The target is a FAS1-like dehydratase domain-containing protein from Chloroflexota.

Target sequence: MTEGSLITDKITSLIGQVSAPAVLQVEAGAITRYADAIDDPNPLYRDVEYARKSRYGEIICPPGFFGWPIKGGGLEAGAVMGKVLGAVFESGLVRILDGGVEFDFYIPVRAGDTLIVYGQFVDARERVGKSGKMLFLTMEQTYLNQNGDMVAKARNTLICS

Starting binder sequence: MKRRKEEELERAKRRKKELERELKIVDMFPDEEKVRPYMKRLKKILERKLKRIEEEIKRLEEA

In silico complex, binder last:
């Protein structure tokens, strides 16, 4: 009746593995088009002279500019995501729910920045819900700029049952 | 005075650990052509930062 842990040796062996990195060139035009799309008139996102005079010195990205998931990036196309989902399906878990994403922002991202972004499978936890055991998988995305500084981190949870 | 220096040393040691972790992760990336120049540049930058923080730690410990 009760099976063993949903956290199999195969899943455990994948903890810590990283995705292929993605490179994103941050262009002022892309920032402004995004700001237009969300109807945000903030001059930091569109007015070059205003932004140059600000403490940021340049047009900056609004928080929502980065979105989830990372395009061409670490979680979707990487071998780690495929292996993790494969291991989950082999265990008979076929329902995957998005458990949400949390962002931490450390350094403003400016037009002209180059971001290097990668994902990592960092944790697996088992929890018991009303419908039985559930597997919680934590993926973490790290955003570095061209100077090697961490500008942001995202953490998302997948719930498998 | 001395308390501030001890705080600076602890902060520098934390930064060193962060840089070491980042370098380990960079070494784990698959070698893909379209990102290779960016990864090479990033690795050099992180190595330079690590060398600088190691020198700072030595200076703080010797003072």
């Amino acid at each position: 009746m009760t099976e063993g842990s949903l956290i199999t040796d195969k899943i455990t062996s994948l903890i810590g593995q990283v995705s292929a990195p993605a490179v994103l060139q941050v262009e002022a035009g892309a920032i402004t088009r995004y700001a237009d799309a969300i109807d945000d008139p903030n001059p930091l996102y569109r007015d070059v002279e205003y932004a140059r005079k600000s403490r940021y010195g340049e047009i900056i990205c609004p928080p929502g500019f980065f979105g989830w998931p990372i395009k061409g990036g670490g979680l979707e196309a990487g071998a780690v995501m495929g292996k993790v989902l494969g291991a989950v399906f082999e265990s008979g878990l076929v329902r995957i729910l998005d458990g949400g994403v949390e962002f931490d922002f450390y350094i403003p991202v400016r037009a002209g920045d180059t971001l290097i972004v990668y994902g990592q499978f960092v944790d697996a936890r088992e929890r018991v819900g009303k419908s039985g055991k559930m597997l919680f998988l934590t993926m973490e995305q790290t955003y570095l700029n061209q100077n090697g500084d961490m500008v942001a981190k995202a953490r998302n949870t997948l719930i498998c049952s | 005075m001395k308390r501030r220096k001890e705080e600076e040393l602890e902060r520098a040691k934390r930064r060193k650990k962060e840089l070491e972790r980042e370098l380990k992760i960079v070494d784990m990336f698959p070698d893909e052509e379209k990102v290779r120049p960016y990864m090479k540049r990033l690795k050099k930058i992180l190595e330079r930062k690590l060398k600088r923080i190691e020198e700072e730690i030595k200076r703080l410990e010797e003072a």

Every structure and binding effect described here is a computed prediction, not a measurement.

Q: What is the predicted binding verdict on E22S, I25L and F29L?

A: Unfavorable: much weaker binding. In the starting design, our incumbent, Ile25 and Phe29 of the first helix both lie against the target's Tyr118, and Phe29 also covers Val18 and Pro21. The binder's Glu22 only grazes the surface. The variant has no reliable placement, but reshaping two hydrophobic contacts at once may spoil the fit.

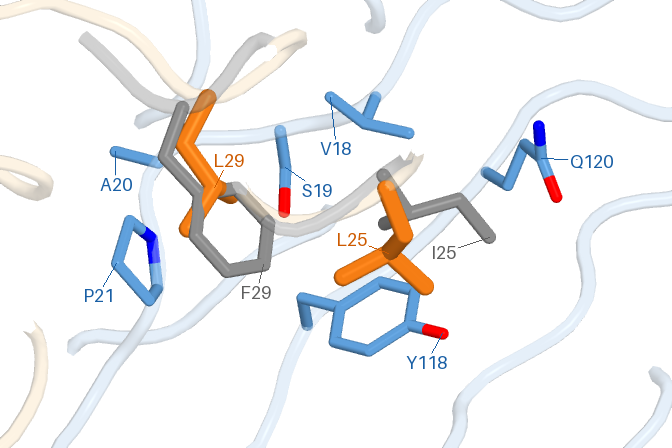
F29L and I25L laid onto the earlier pose near target Val18, Pro21 and Tyr118, with old side chains gray, new ones orange and target residues blue. Dashes in these pictures mark polar contacts in a single prediction; only those that persist from model to model count as bonds in the text.

Q: Is the modelled effect of E22D, I25L and F29W on affinity positive, negative or null?

A: Strongly negative. Tryptophan keeps binder position 29 aromatic but enlarges it, and again no convincing complex emerges. Both variants so far share I25L, so we cannot single out the ring.

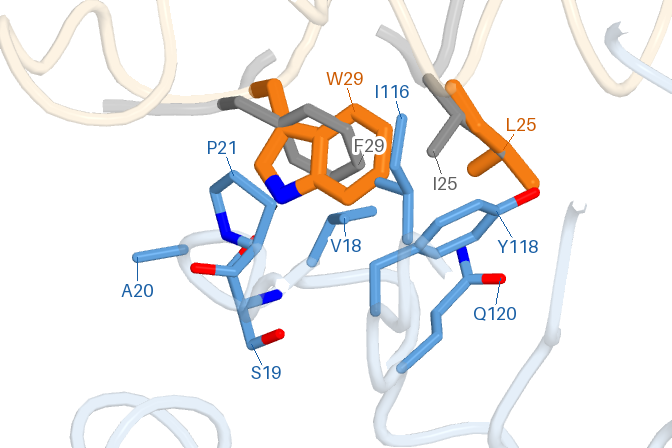
F29W and I25L near target Val18, Pro21 and Tyr118.

Q: What is the predicted consequence of E22R, L42V and I45T?

A: Greatly reduced binding. On the binder's second helix, Leu42 rests on the target's Ile116 and Leu144, and Ile45 on its Asn147. Valine and threonine offer less nonpolar surface, a possible cause, though the new pose is too uncertain to inspect.

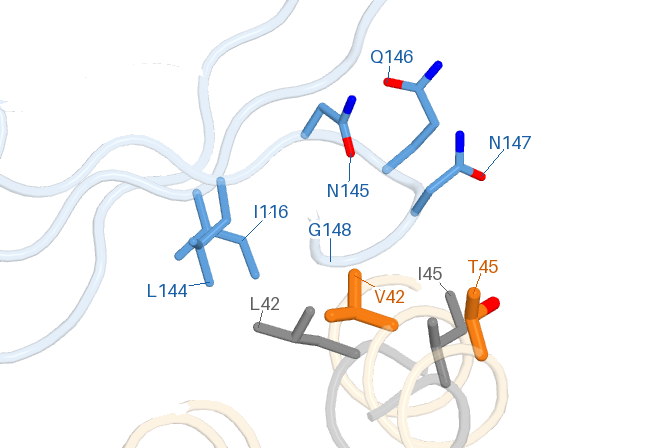
L42V and I45T near target Ile116, Leu144 and Asn147.

Q: If we introduce E32K, M39F and L46F, does predicted binding go down?

A: Yes, it drops. The binder's flexible Met39 fits against the target's Pro21 and Ile116, while its Glu32 and Leu46 are marginal contacts. Two rigid rings may be hard to accommodate, but without a dependable pose that remains a guess.

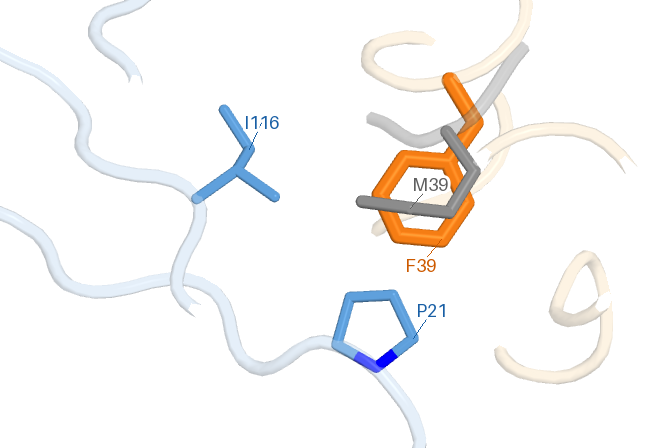
M39F near target Pro21 and Ile116.

Q: Would you expect R15D, E22A and L42V to destabilise the complex?

A: Yes, it is predicted to be far less stable, with no settled binding position. Binder position 42 is shortened again, and R15D puts a negative charge near the target's Asp149, where it could be repelled.

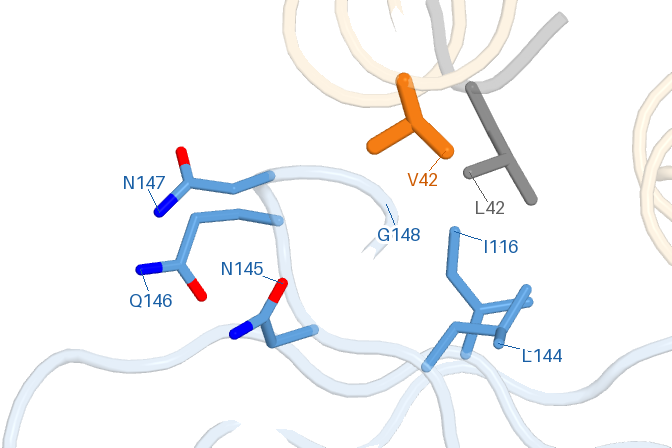
L42V near target Ile116 and Leu144.

Q: With M28Y, Y38D and K49N, is modelled binding stronger or weaker?

A: Much weaker. The binder's Tyr38 covers the target's Val23 and Thr114 and hydrogen-bonds to Gln25. Its Lys49 bonds to the target's Asn147 backbone and pairs with Asp149, while its Met28 touches Val18. Losing both the ring and the positive charge could explain why no clear pose survives.

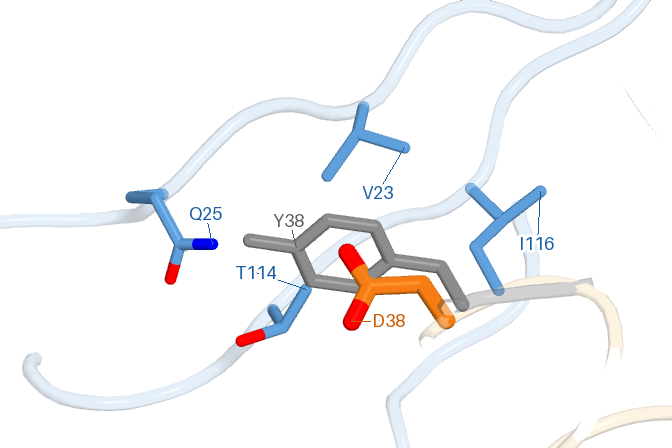
Y38D laid onto the earlier pose near target Val23, Gln25 and Thr114.

Q: What is the computed verdict on E22H, I25V and M39L?

A: Favorable: much stronger binding. Where glutamate hardly made contact, the binder's His22 hydrogen-bonds to the target's Tyr118 and packs against Leu144, as suits a ring that is both flat and polar. Val25 keeps the target's Tyr118 and adds Val18, while Leu39 keeps Pro21 but loses Ile116.

Elsewhere, the binder's Arg15 gains a salt bridge to the target's Asp149, and Phe29 trades Tyr118 for Ser19 and Ala20. Pro30 lets go of the target's Ala20, and Leu42 of its Leu144. Histidine is an appealing explanation, but the mutations share the credit. All three carry forward in the new incumbent.

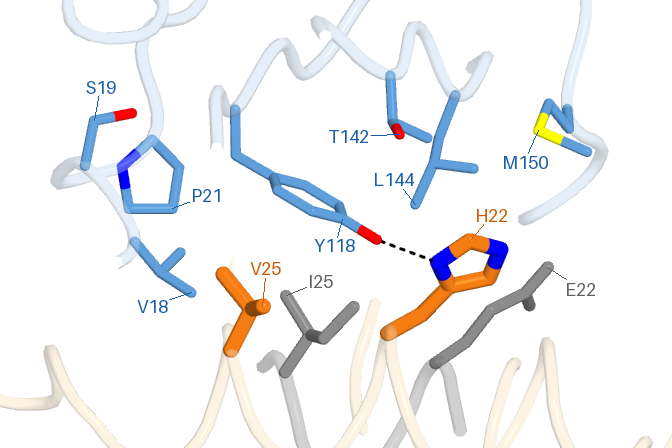
I25V and E22H near target Val18, Tyr118 and Leu144.

Q: Do E18P, E32D and K49R have a positive, negative or null effect on predicted affinity?

A: Strongly negative. The binder's Arg49 preserves the salt bridge to the target's Asp149 and bonds to the Asn147 backbone, but Arg15 loses its bridge. Binder positions 18 and 32 lose touch with the target's Met150 and Ala20, respectively. Proline lacks a backbone hydrogen-bond donor, so it may disturb the first helix.

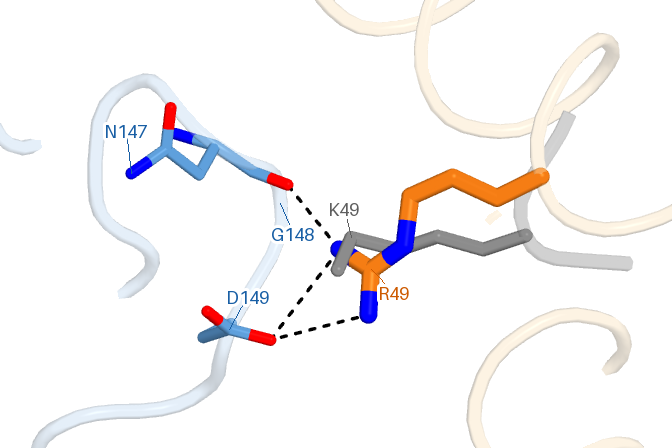
K49R near target Asn147, Gly148 and Asp149.

Q: How would you summarise the modelled consequence of R21S, Y38V and L42Y?

A: Greatly reduced binding. Ser21 removes a binder charge near the target's like-charged Lys153, and Tyr42 finds the target's Tyr118, Leu144, Gly148 and Met150. But Val38 gives up tyrosine's contacts for Ile116 and Gln146, the pose shifts, and the binder's Arg15 loses its salt bridge. The new contacts apparently fail to repay the old ones.

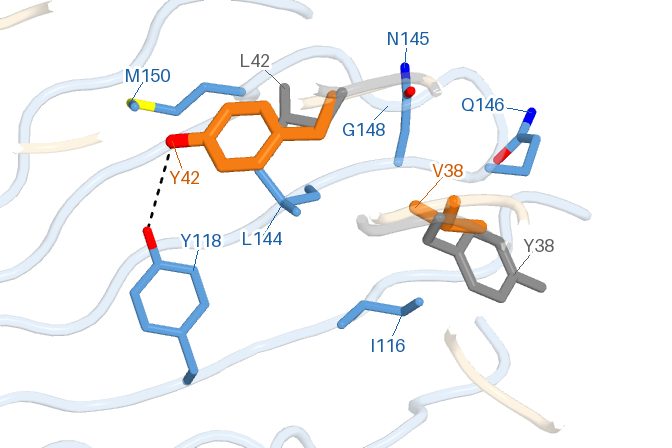
L42Y and Y38V, with the old binder laid onto the new pose, near target Ile116, Tyr118 and Leu144.

Q: So if we introduce E18D, P30L and V35T, does computed binding fall?

A: No, it goes up. The binder's Asp18 settles against the target's Met150, which glutamate only brushed. Thr35, shaped much like valine, keeps the contact with the target's Val23, and Leu30 in the binder's loop makes no lasting contact. These small differences do not clearly explain the gain. This variant becomes the incumbent, with all three mutations retained.

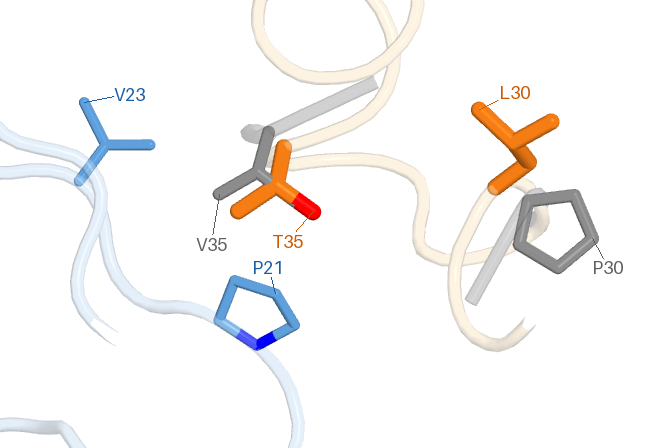
V35T and P30L near target Pro21 and Val23.

Q: Should we expect R21H, F29A and I53V to destabilise the complex?

A: Yes, severely, in the prediction. The binder's His21 packs on the target's Tyr118 and hydrogen-bonds to Gln120. But where Phe29 spanned the target's Val18 through Pro21, alanine reaches only Pro21, and the binder's Tyr38 exchanges its Gln25 bond for other contacts. With binder position 53 off the interface, the missing ring is the likeliest cause.

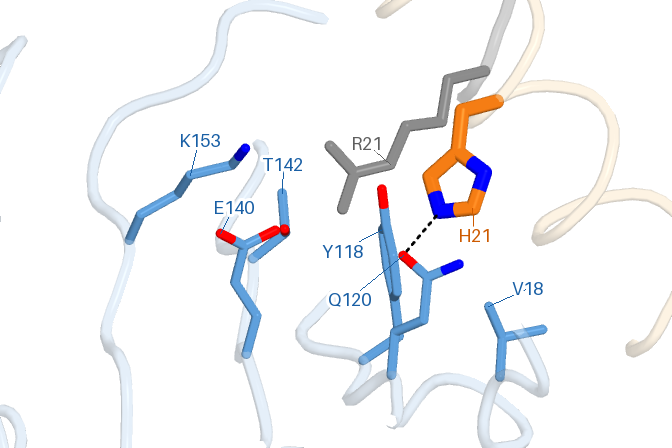
R21H near target Tyr118, Gln120 and Lys153.

Q: Which word fits predicted binding with R21H, K24A and R59E: stronger or weaker?

A: Neither; it is about equal, and the incumbent stays. The binder's His21 again replaces an arginine near the target's Lys153 and engages Tyr118 and Gln120. Binder positions 24 and 59 make no regular contact. An extra hydrogen bond need not bring a gain, perhaps because it replaces bonds to water.

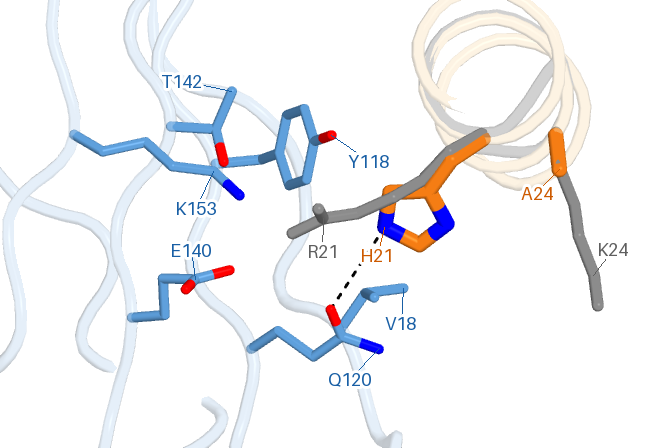
R21H and K24A near target Tyr118, Gln120 and Lys153.

Q: What is the modelled verdict on R3L, R14Q and R21H?

A: Indifferent: no real change, so nothing is adopted. Binder positions 3 and 14 stay clear of the target, and His21 repeats its contacts. Two level results suggest that histidine is tolerated here, strengthening the case against F29A.

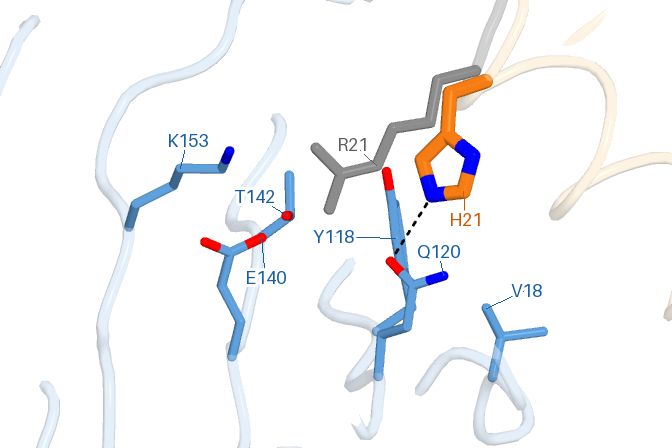
R21H near target Tyr118 and Gln120.

Q: Is the computed effect of R21H, V25K and F29L on affinity positive, negative or null?

A: Strongly negative, with no trustworthy pose. Since the binder's His21 appears tolerated, suspicion falls on the other two mutations. Lys25 brings a charge to the target's hydrophobic Val18 and Tyr118 patch, and Leu29 lacks phenylalanine's broad face.

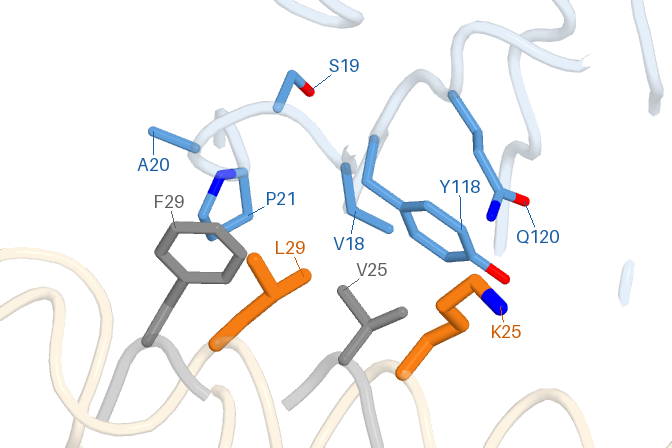
F29L and V25K near target Val18, Pro21 and Tyr118.

Q: What binding consequence is predicted for D18L, L42M and L46M?

A: Greatly reduced binding. The binder's Leu18 still touches the target's Met150, Met46 still touches Gly148, and Met42 extends from Ile116 to Leu144 and Gly148. The binder's Leu39 gains Ile116, while Lys49 loses Gly148. These contacts do not explain so large a fall.

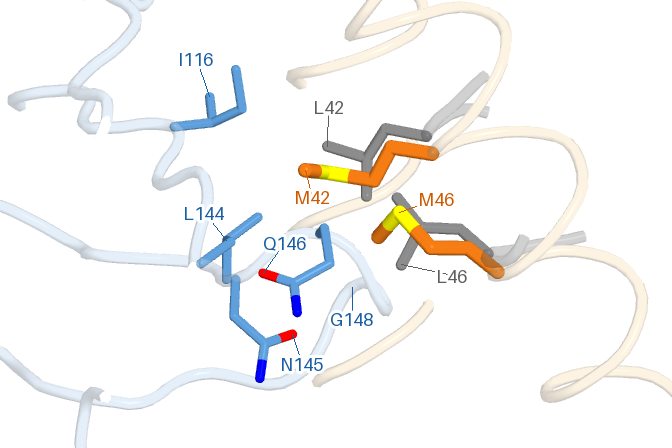
L42M and L46M near target Ile116, Leu144 and Gly148.

Q: If we introduce R21F, V25F and L42F, does modelled binding go down?

A: Yes, it drops sharply. All three rings find target partners: Phe21 meets Tyr118, Phe25 adds Pro21, and Phe42 adds Leu144 and Gly148. Yet the binder's Asp18 leaves Met150 and its Met28 leaves Val18, so the bulk may hold neighbouring residues away from the surface.

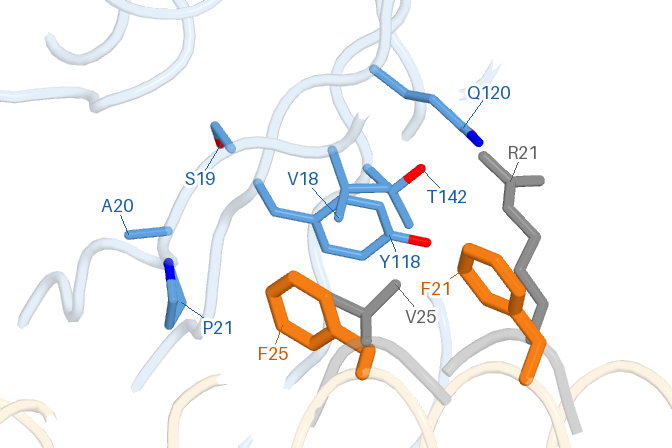
V25F and R21F near target Val18, Pro21 and Tyr118.

Q: Would you expect V25G, Y38K and K49L to destabilise the complex?

A: Yes, it is predicted to be much less stable, and the binder sits differently. Gly25 has no side chain to pack against the target's Val18 and Tyr118. Lys38 abandons tyrosine's partners for the target's Pro21, and Leu49 can form neither the Asp149 salt bridge nor the Asn147 hydrogen bond. Three footholds vanish together, which probably accounts for the loss.

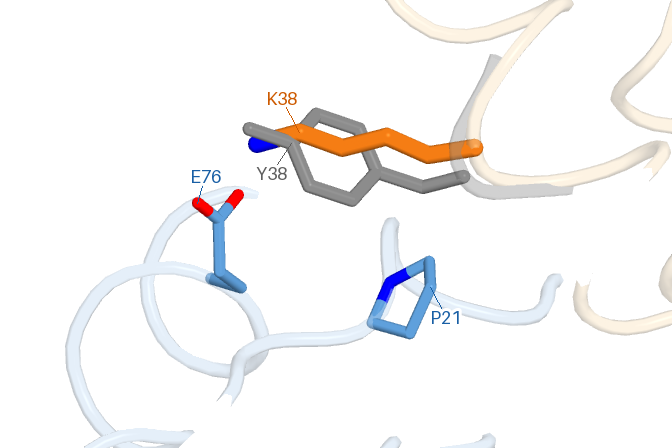
Y38K, with the old binder laid onto the new pose, near target Pro21 and Glu76.

The best design overall carries E22H, I25V and M39L, together with E18D, P30L and V35T. It has a confidently modelled interface and is predicted to bind far better than the starting design.

Final binder sequence: MKRRKEEELERAKRRKKDLERHLKVVDMFLDEEKTRPYLKRLKKILERKLKRIEEEIKRLEEA

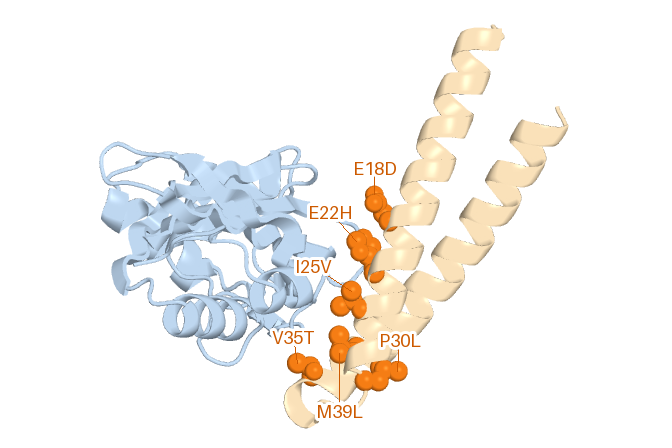
The final complex, with the target pale blue, the binder pale orange and side chains that differ from the start as orange spheres.

What, then, does this target want? Bearing in mind that mutations were always tested in groups, the predictions favor a close fit to its exposed strands and loops. On the binder's first helix, that means histidine at 22 against the target's Tyr118 and Leu144, compact valine at 25, and methionine at 28 and phenylalanine at 29 along the Val18 loop. On the second, they favor tyrosine at 38 for the target's Val23, Thr114 and Gln25, and leucines at 39 and 42 for Pro21 and Ile116. The binder's Arg15 and Lys49 supply positive charges for the target's Asp149.

The predictions argue against proline within the first helix, against charge, large rings or glycine at binder position 25, and against replacing Phe29, Tyr38, Leu42 or Lys49. Nor do they reward added contacts alone, since several variants that touch more of the target fare worse.